# Shaping a minibinder against a thioredoxin family protein

The target is a thioredoxin family protein from Terriglobales, possibly a single domain of it: MKHLSTFASLALALTLTAIPTFRAQAQAPGRRHIYSETANPVADVNAAIAKAKAEHKRVLIDAGGDWCGDCQVLDIYFRQQPNEALLDKNFVVVHIYTDSELGVNKAAAAKYGIPINKGVPALSVLDGNGKIIHSQQTGEFNDMRHMDSPSVTEFLNHWKG

The starting binder has 65 residues: MRDVKEYVGPDALLFYIDGVAFPVDLRGEPLFDPSDPEERADPEIRALLRRLAARVRRRRRRRRR

Predicted structure:
Amino acid sequence: MKHLSTFASLALALTLTAIPTFRAQAQAPGRRHIYSETANPVADVNAAIAKAKAEHKRVLIDAGGDWCGDCQVLDIYFRQQPNEALLDKNFVVVHIYTDSELGVNKAAAAKYGIPINKGVPALSVLDGNGKIIHSQQTGEFNDMRHMDSPSVTEFLNHWKG
Amino acid sequence: MRDVKEYVGPDALLFYIDGVAFPVDLRGEPLFDPSDPEERADPEIRALLRRLAARVRRRRRRRRR
Repeated sequence: MKHLSTFASLALALTLTAIPTFRAQAQAPGRRHIYSETANPVADVNAAIAKAKAEHKRVLIDAGGDWCGDCQVLDIYFRQQPNEALLDKNFVVVHIYTDSELGVNKAAAAKYGIPINKGVPALSVLDGNGKIIHSQQTGEFNDMRHMDSPSVTEFLNHWKG
Repeated sequence: MRDVKEYVGPDALLFYIDGVAFPVDLRGEPLFDPSDPEERADPEIRALLRRLAARVRRRRRRRRR
């Protein structure tokens, strides 16, 4: 214990553990990251189904891309109240990247009945067993670009369990 | 003056300009590819979005305006 009385200073070489650069990895201006282009969408949906079953929630699948203005609008509405609270309480949200021109994740979208070739964002709702409860095939919920936040609230209230 | 509505979020702004929604960051830069004609963000709209975002930033700093 003798060096405690001398120079703790030395011991702390202090070193250098305070390199905070990782926290500051800024997102590029002009884009919010919502959809992963490299994620495995089937694995993500399977994990979401398991979580939804465990928590007595439904799965909300949102298919789109970060480049899509309507997709960004939807995400902004999801983060507004009461939508954020409704999502947290009633859903496990899964974002699936799609690019219908290149066919990225097209098979996964087809598996869940999502008509990505007609436009994004495209939504579906599954139950805790992975059964499709709703697919965006009706006109009243397909035009996300012209929906407002209360319209999103109405959708969430309708499809929550 | 155009018909403009706004929503202010923690990391994004939303402006409705003549019924079309435009998502931008807090500095007014598009959260979408503005060169894509389907996004309807020609140079006039982009300049307007920047001015609108600047007004929001000034109001938030002053608060009681």

The site centres on a helical target surface bearing G69, Q72, V73, I76, Y77 and R79. Around it lie R31 and R32, the W67–C68 loop, Q80, and the stretch from R145 to D148. The binder lays three strands across this surface and reaches its edge with a loop and a helix.

Each step makes one or two swaps in the parent sequence, the best design so far, and is compared with it. All structures and binding effects here are computed, and only experiments could confirm them.

## 1. E39Y and R40D

These swaps in the binder's first helix leave predicted binding essentially unchanged. E39 hydrogen-bonds to the backbone of target G69, whereas Y39 finds no lasting partner, and neither residue at position 40 holds a contact. A new salt bridge from binder D36 to target R145 may offset the lost bond. The parent sequence stays.

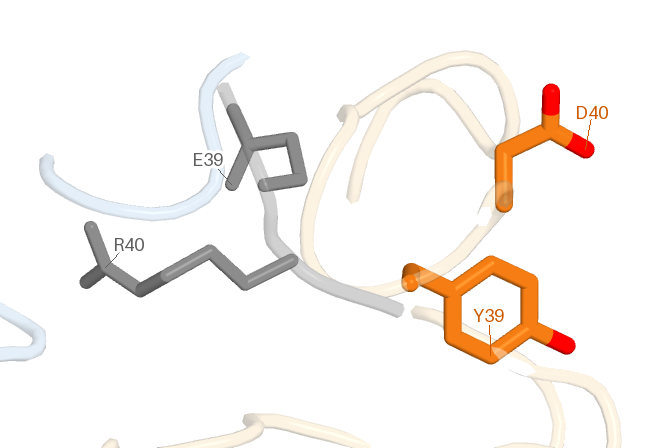
E39Y and R40D, with the old binder overlaid on the new pose and no target residue close enough to draw; close-ups show old side chains in gray, new ones in orange and target residues in blue. In every panel, a dashed line is a polar contact in that particular model; the text counts only contacts that most of the models share.

## 2. Y7L and L14A

Together, Y7L and L14A are predicted to weaken binding, and neither is kept. In the parent sequence, Y7 rests against target Q80, while L14, on the second strand, covers target V73, I76 and Y77. The variant cannot be placed reliably. Alanine probably leaves that hydrophobic patch underfilled, though either swap could be responsible.

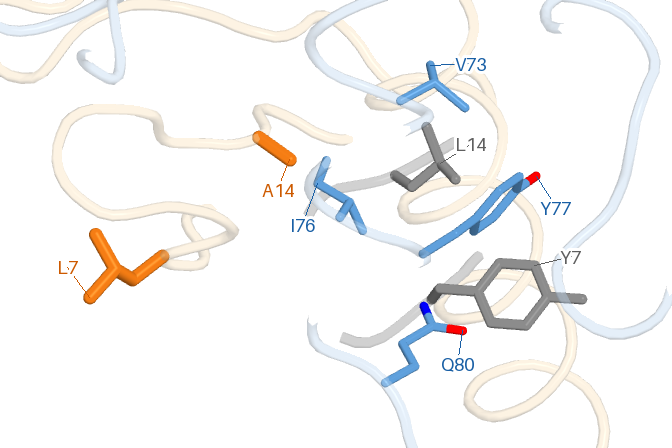
L14A and Y7L, overlaid on the earlier pose, with target V73, I76, Y77 and Q80.

## 3. D25W

D25W underperforms in silico and is dropped. On the third strand, D25 only grazes target P29 and G30. The variant's binding geometry is uncertain, and so light a contact explains little, although a bulky indole may be hard to fit beside this target loop.

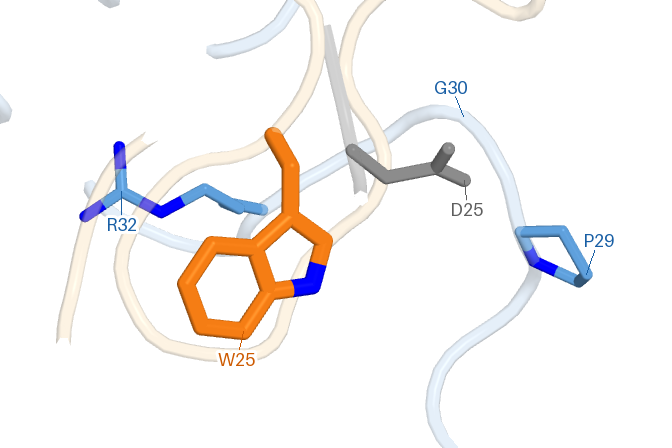
D25W, overlaid on the earlier pose, with target P29, G30 and R32.

## 4. F32V and E38L

The predicted effect of F32V with E38L is negative, so the parent sequence stands. Binder F32, in a loop, lies against target G69, and helix residue E38 brushes target R145. The pair removes an aromatic surface and a negative charge near an arginine, but without a dependable pose, neither can be singled out.

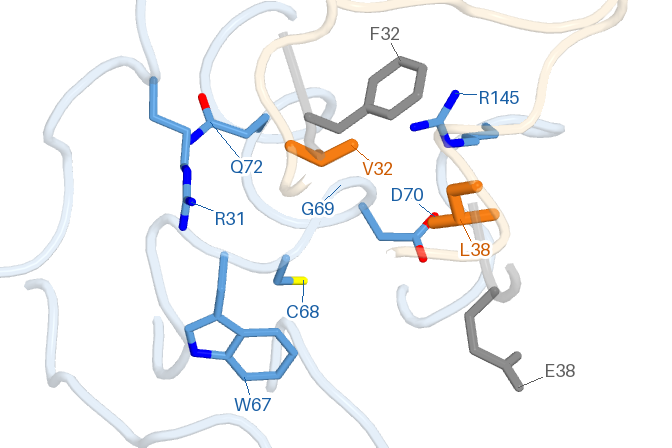
F32V and E38L among target residues including W67, C68, G69, Q72 and R145.

## 5. A12L

A12L brings a predicted loss and is set aside. The alanine's methyl group, on the second strand, nestles against target R32 and I76. The leucine variant has no trustworthy placement; a plausible inference is that this spot lacks room for a larger side chain.

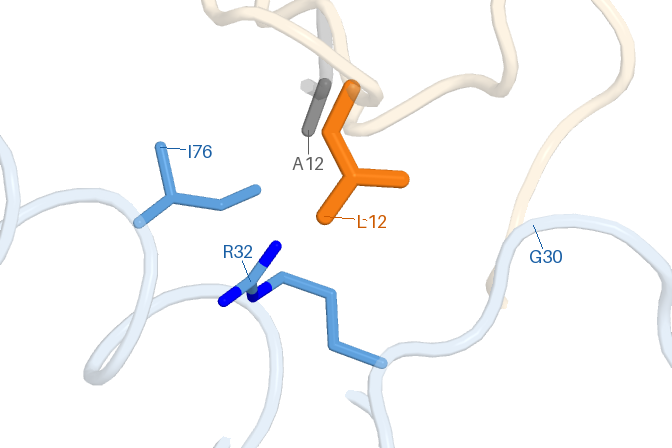
A12L with target G30, R32 and I76.

## 6. Y7I and F32A

With Y7I and F32A, the design comes out ahead in the prediction and becomes the parent sequence. Y7 touches target Q80, whereas I7 meets both Q80 and Y77, offering a branched hydrocarbon to the aromatic ring. Binder position 32 shifts from target G69 to C68, perhaps because alanine lets the loop settle closer. The two contributions cannot be separated.

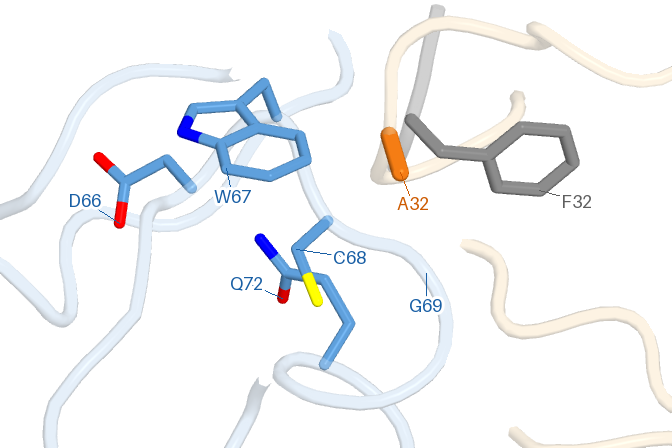
F32A with target D66, W67, C68, G69 and Q72.

## 7. V8M and A32M

Combining V8M with A32M gives a predicted loss, and both are discarded. Binder V8 hydrogen-bonds to target Q80 through its backbone, which methionine could also do, and A32 sits against target C68. The variant's pose is unresolved. Crowding at position 32 is a reasonable suspicion, but it is not tested alone.

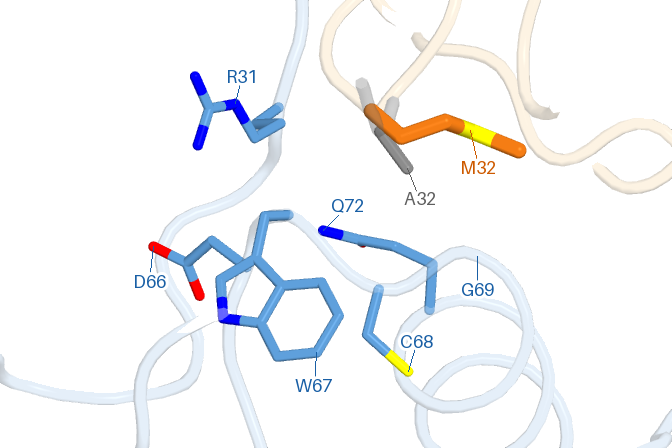
A32M with target R31, D66, W67, C68, G69 and Q72.

## 8. I7T and L31N

I7T and L31N are predicted to weaken binding sharply and are not retained. I7 leans on target Y77 and Q80, and the binder's loop residue L31 lies against target R32 and Q72. No reliable complex emerges. Both swaps replace hydrocarbon with polar groups, which probably makes burial less favorable at one or both sites.

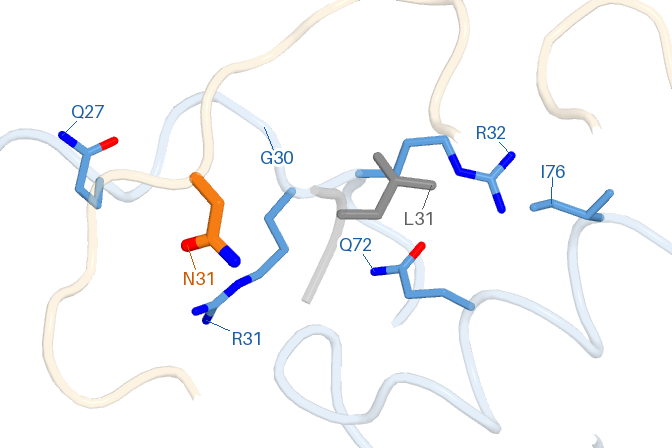
L31N, overlaid on the earlier pose, with target residues including G30, R31, R32, Q72 and I76.

## 9. Y16K

Y16K outperforms the parent sequence in silico and replaces it. On the second strand, Y16 hydrogen-bonds to target Y77 and to the backbone of target M147; K16 keeps only the M147 bond. The contacts alone do not explain the gain. Lysine's charged amine may suit the backbone carbonyl better, particularly with acidic target D148 nearby.

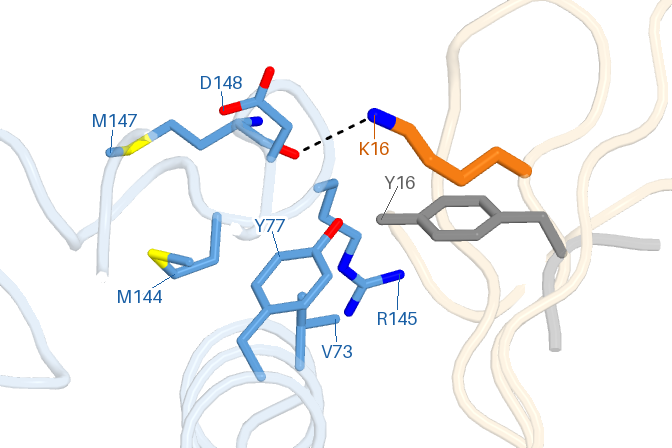
Y16K with target V73, Y77, M144, R145, M147 and D148.

## 10. V8A and P34V

The prediction hardly moves with V8A and P34V, and neither is carried forward. In the current parent sequence, V8 only skims target Q80, and A8 loses that touch. Loop position 34 has no persistent contact before or after. Binder A32 picks up target W67, with no evident net benefit.

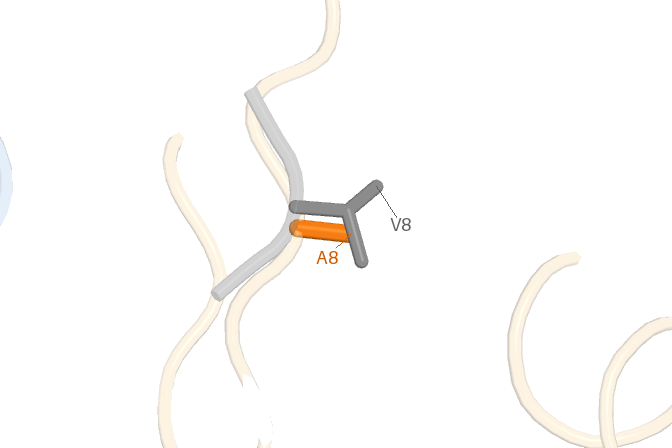
V8A, with no target residue close enough to draw.

## 11. P10S

P10S is about neutral in silico, so proline stays. P10, in the loop between the first two strands, rests on target R79, while serine makes no stable contact. Neither that contact nor proline's rigidity appears to matter much here.

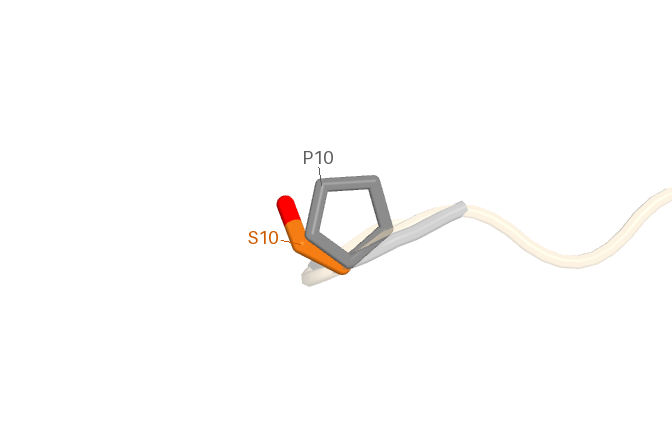
P10S, with the old binder overlaid on the new pose and no target residue close enough to draw.

## 12. K16E

K16E produces a large predicted loss, and lysine is retained. The hydrogen bond to the backbone of target M147 disappears, with nothing in its place. Tyrosine and lysine can both donate a hydrogen bond to a carbonyl, whereas a charged glutamate cannot. Its negative charge may also repel target D148.

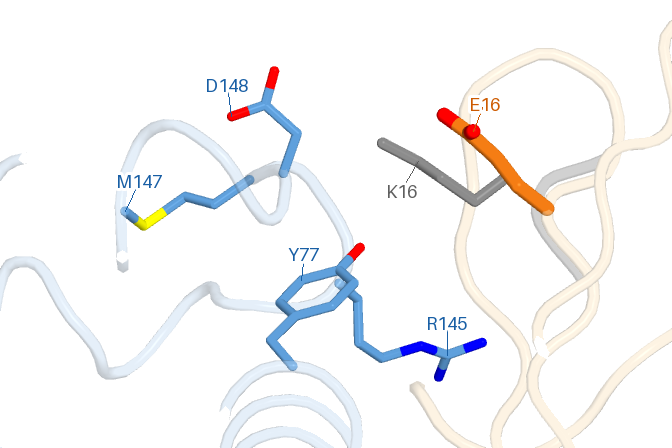
K16E with target Y77, R145, M147 and D148.

## 13. P23A and E38F

P23A with E38F yields a predicted gain, and both join the parent sequence. On the third strand, alanine preserves proline's contacts with target Q72 and V73 while restoring a backbone NH. E38 bonds to target R145 through its backbone; F38 instead packs against R145 and G69. An aromatic ring is a good partner for arginine's flat, charged end, but either swap may account for the gain.

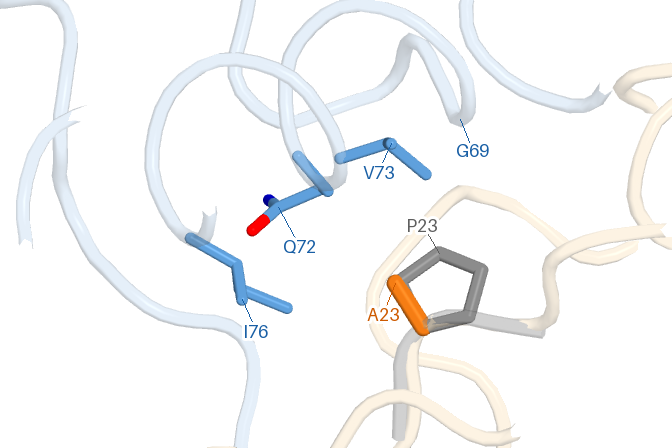
P23A with target G69, Q72, V73 and I76.

## 14. D11A

D11A falls far behind in the prediction and is dropped. In this parent sequence's model, loop residue D11 has only a faint contact with target R32, and A11 just brushes target A28 and P29. Such light contacts do not explain the size of the loss. Charge may, since D11 forms a salt bridge with target R32 in the starting design.

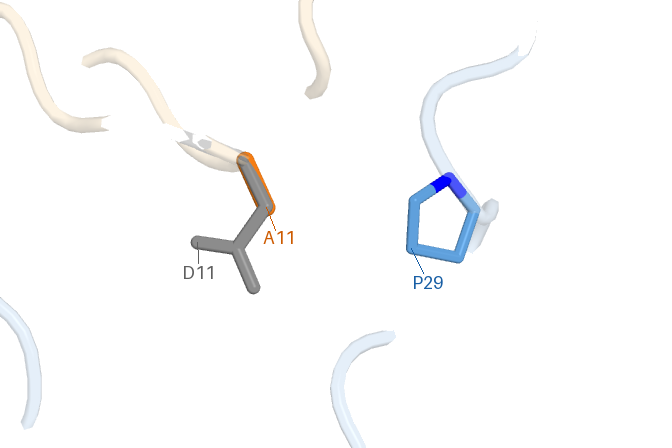
D11A, with the old binder overlaid on the new pose, beside target P29.

## 15. G9L

G9L is predicted to strengthen binding and is carried forward. Glycine, on the first strand, has no side chain and no sustained contact. Leucine reaches target I76 and R79, probably burying the isoleucine together with the hydrocarbon stem of the arginine. Because this swap comes alone, the gain can be assigned to it.

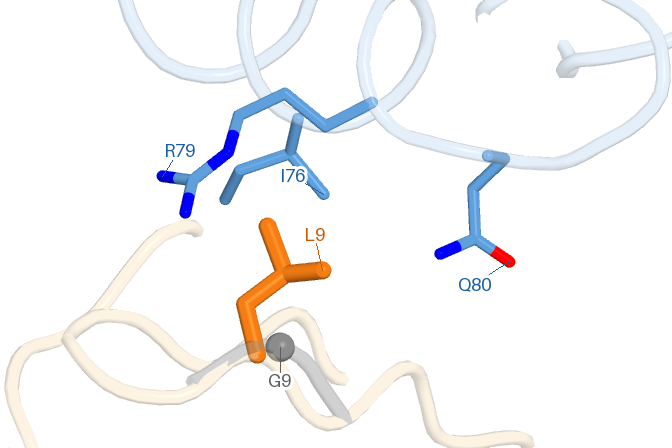
G9L with target I76, R79 and Q80.

## 16. D11K

For D11K, the predicted effect is strongly negative, so aspartate remains. In the parent sequence, D11 now lies against target R32 and forms salt bridges with both R32 and R79. The lysine variant has no dependable pose, and its positive charge would presumably be repelled. Together with D11A, this suggests that the negative charge itself matters.

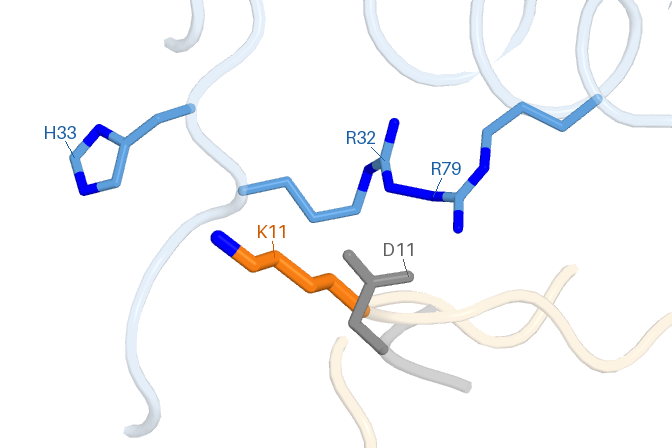
D11K, overlaid on the earlier pose, with target R32, H33 and R79.

## 17. L9A

L9A underperforms by a wide margin in silico and is discarded. Alanine loses leucine's contacts with target I76 and R79, and binder I7 also slips off I76. A new hydrogen bond from binder D36 to the backbone of target G69 does not compensate. Like glycine, alanine seems too short to reach this patch.

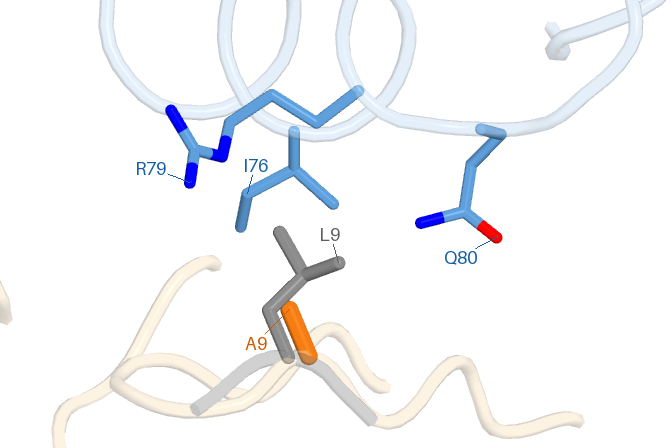
L9A with target I76, R79 and Q80.

## 18. L9M and F38Q

L9M with F38Q comes out roughly level in the prediction, leaving the parent sequence in place. M9 keeps target R79 but loses I76, as does binder A12. Q38 exchanges phenylalanine's packing against target R145 for a hydrogen bond from its own backbone. Methionine's length may preserve enough coverage, and a ring at 38 appears dispensable, although opposing effects could cancel.

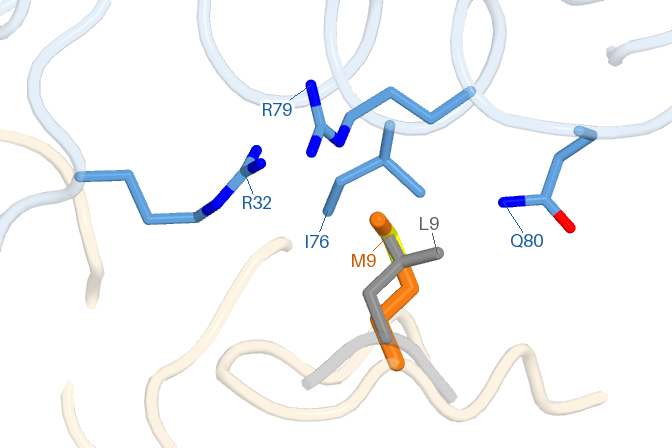
L9M with target R32, I76, R79 and Q80.

## The resulting design

The best design is the one from step 15: MRDVKEIVLPDALLFKIDGVAFAVDLRGEPLADPSDPFERADPEIRALLRRLAARVRRRRRRRRR

It carries Y7I, G9L, Y16K, P23A, F32A and E38F. Its predicted binding is far better than that of the starting design, and its interface is modelled with confidence.

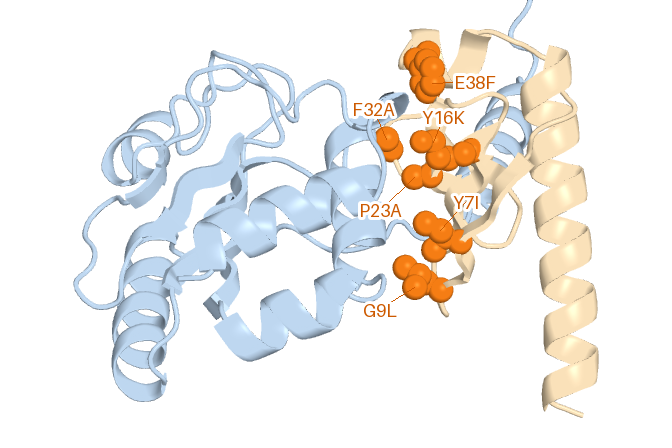
The whole final complex, with the target pale blue, the binder pale orange and side chains that differ from the start as orange spheres.

## What this target wants

The predictions favor hydrophobic coverage of target V73, I76 and Y77, supplied by binder I7, L9 and L14, with small alanines at 12, 21 and 23. Position 9 needs reach: leucine does better than glycine or alanine.

Around this patch, the clearest predicted preferences concern charge. Binder position 11 favors aspartate between target R32 and R79, and position 16 favors lysine donating a hydrogen bond to the backbone of target M147.

Toward the edge, binder L31 lies against target R32 and Q72, and A32 fits against target C68, although both are varied only in paired swaps. Backbone hydrogen bonds join binder D33 to target W67 and binder A21 to target R145. Binder F38 also meets R145, but may be replaceable.

The predictions argue against removing or reversing the charge at binder position 11, placing an acid at 16, shrinking 9, or adding bulk at 12 or 25. Less certainly, they discourage shrinking 14, putting methionine at 32, or making 7 and 31 polar.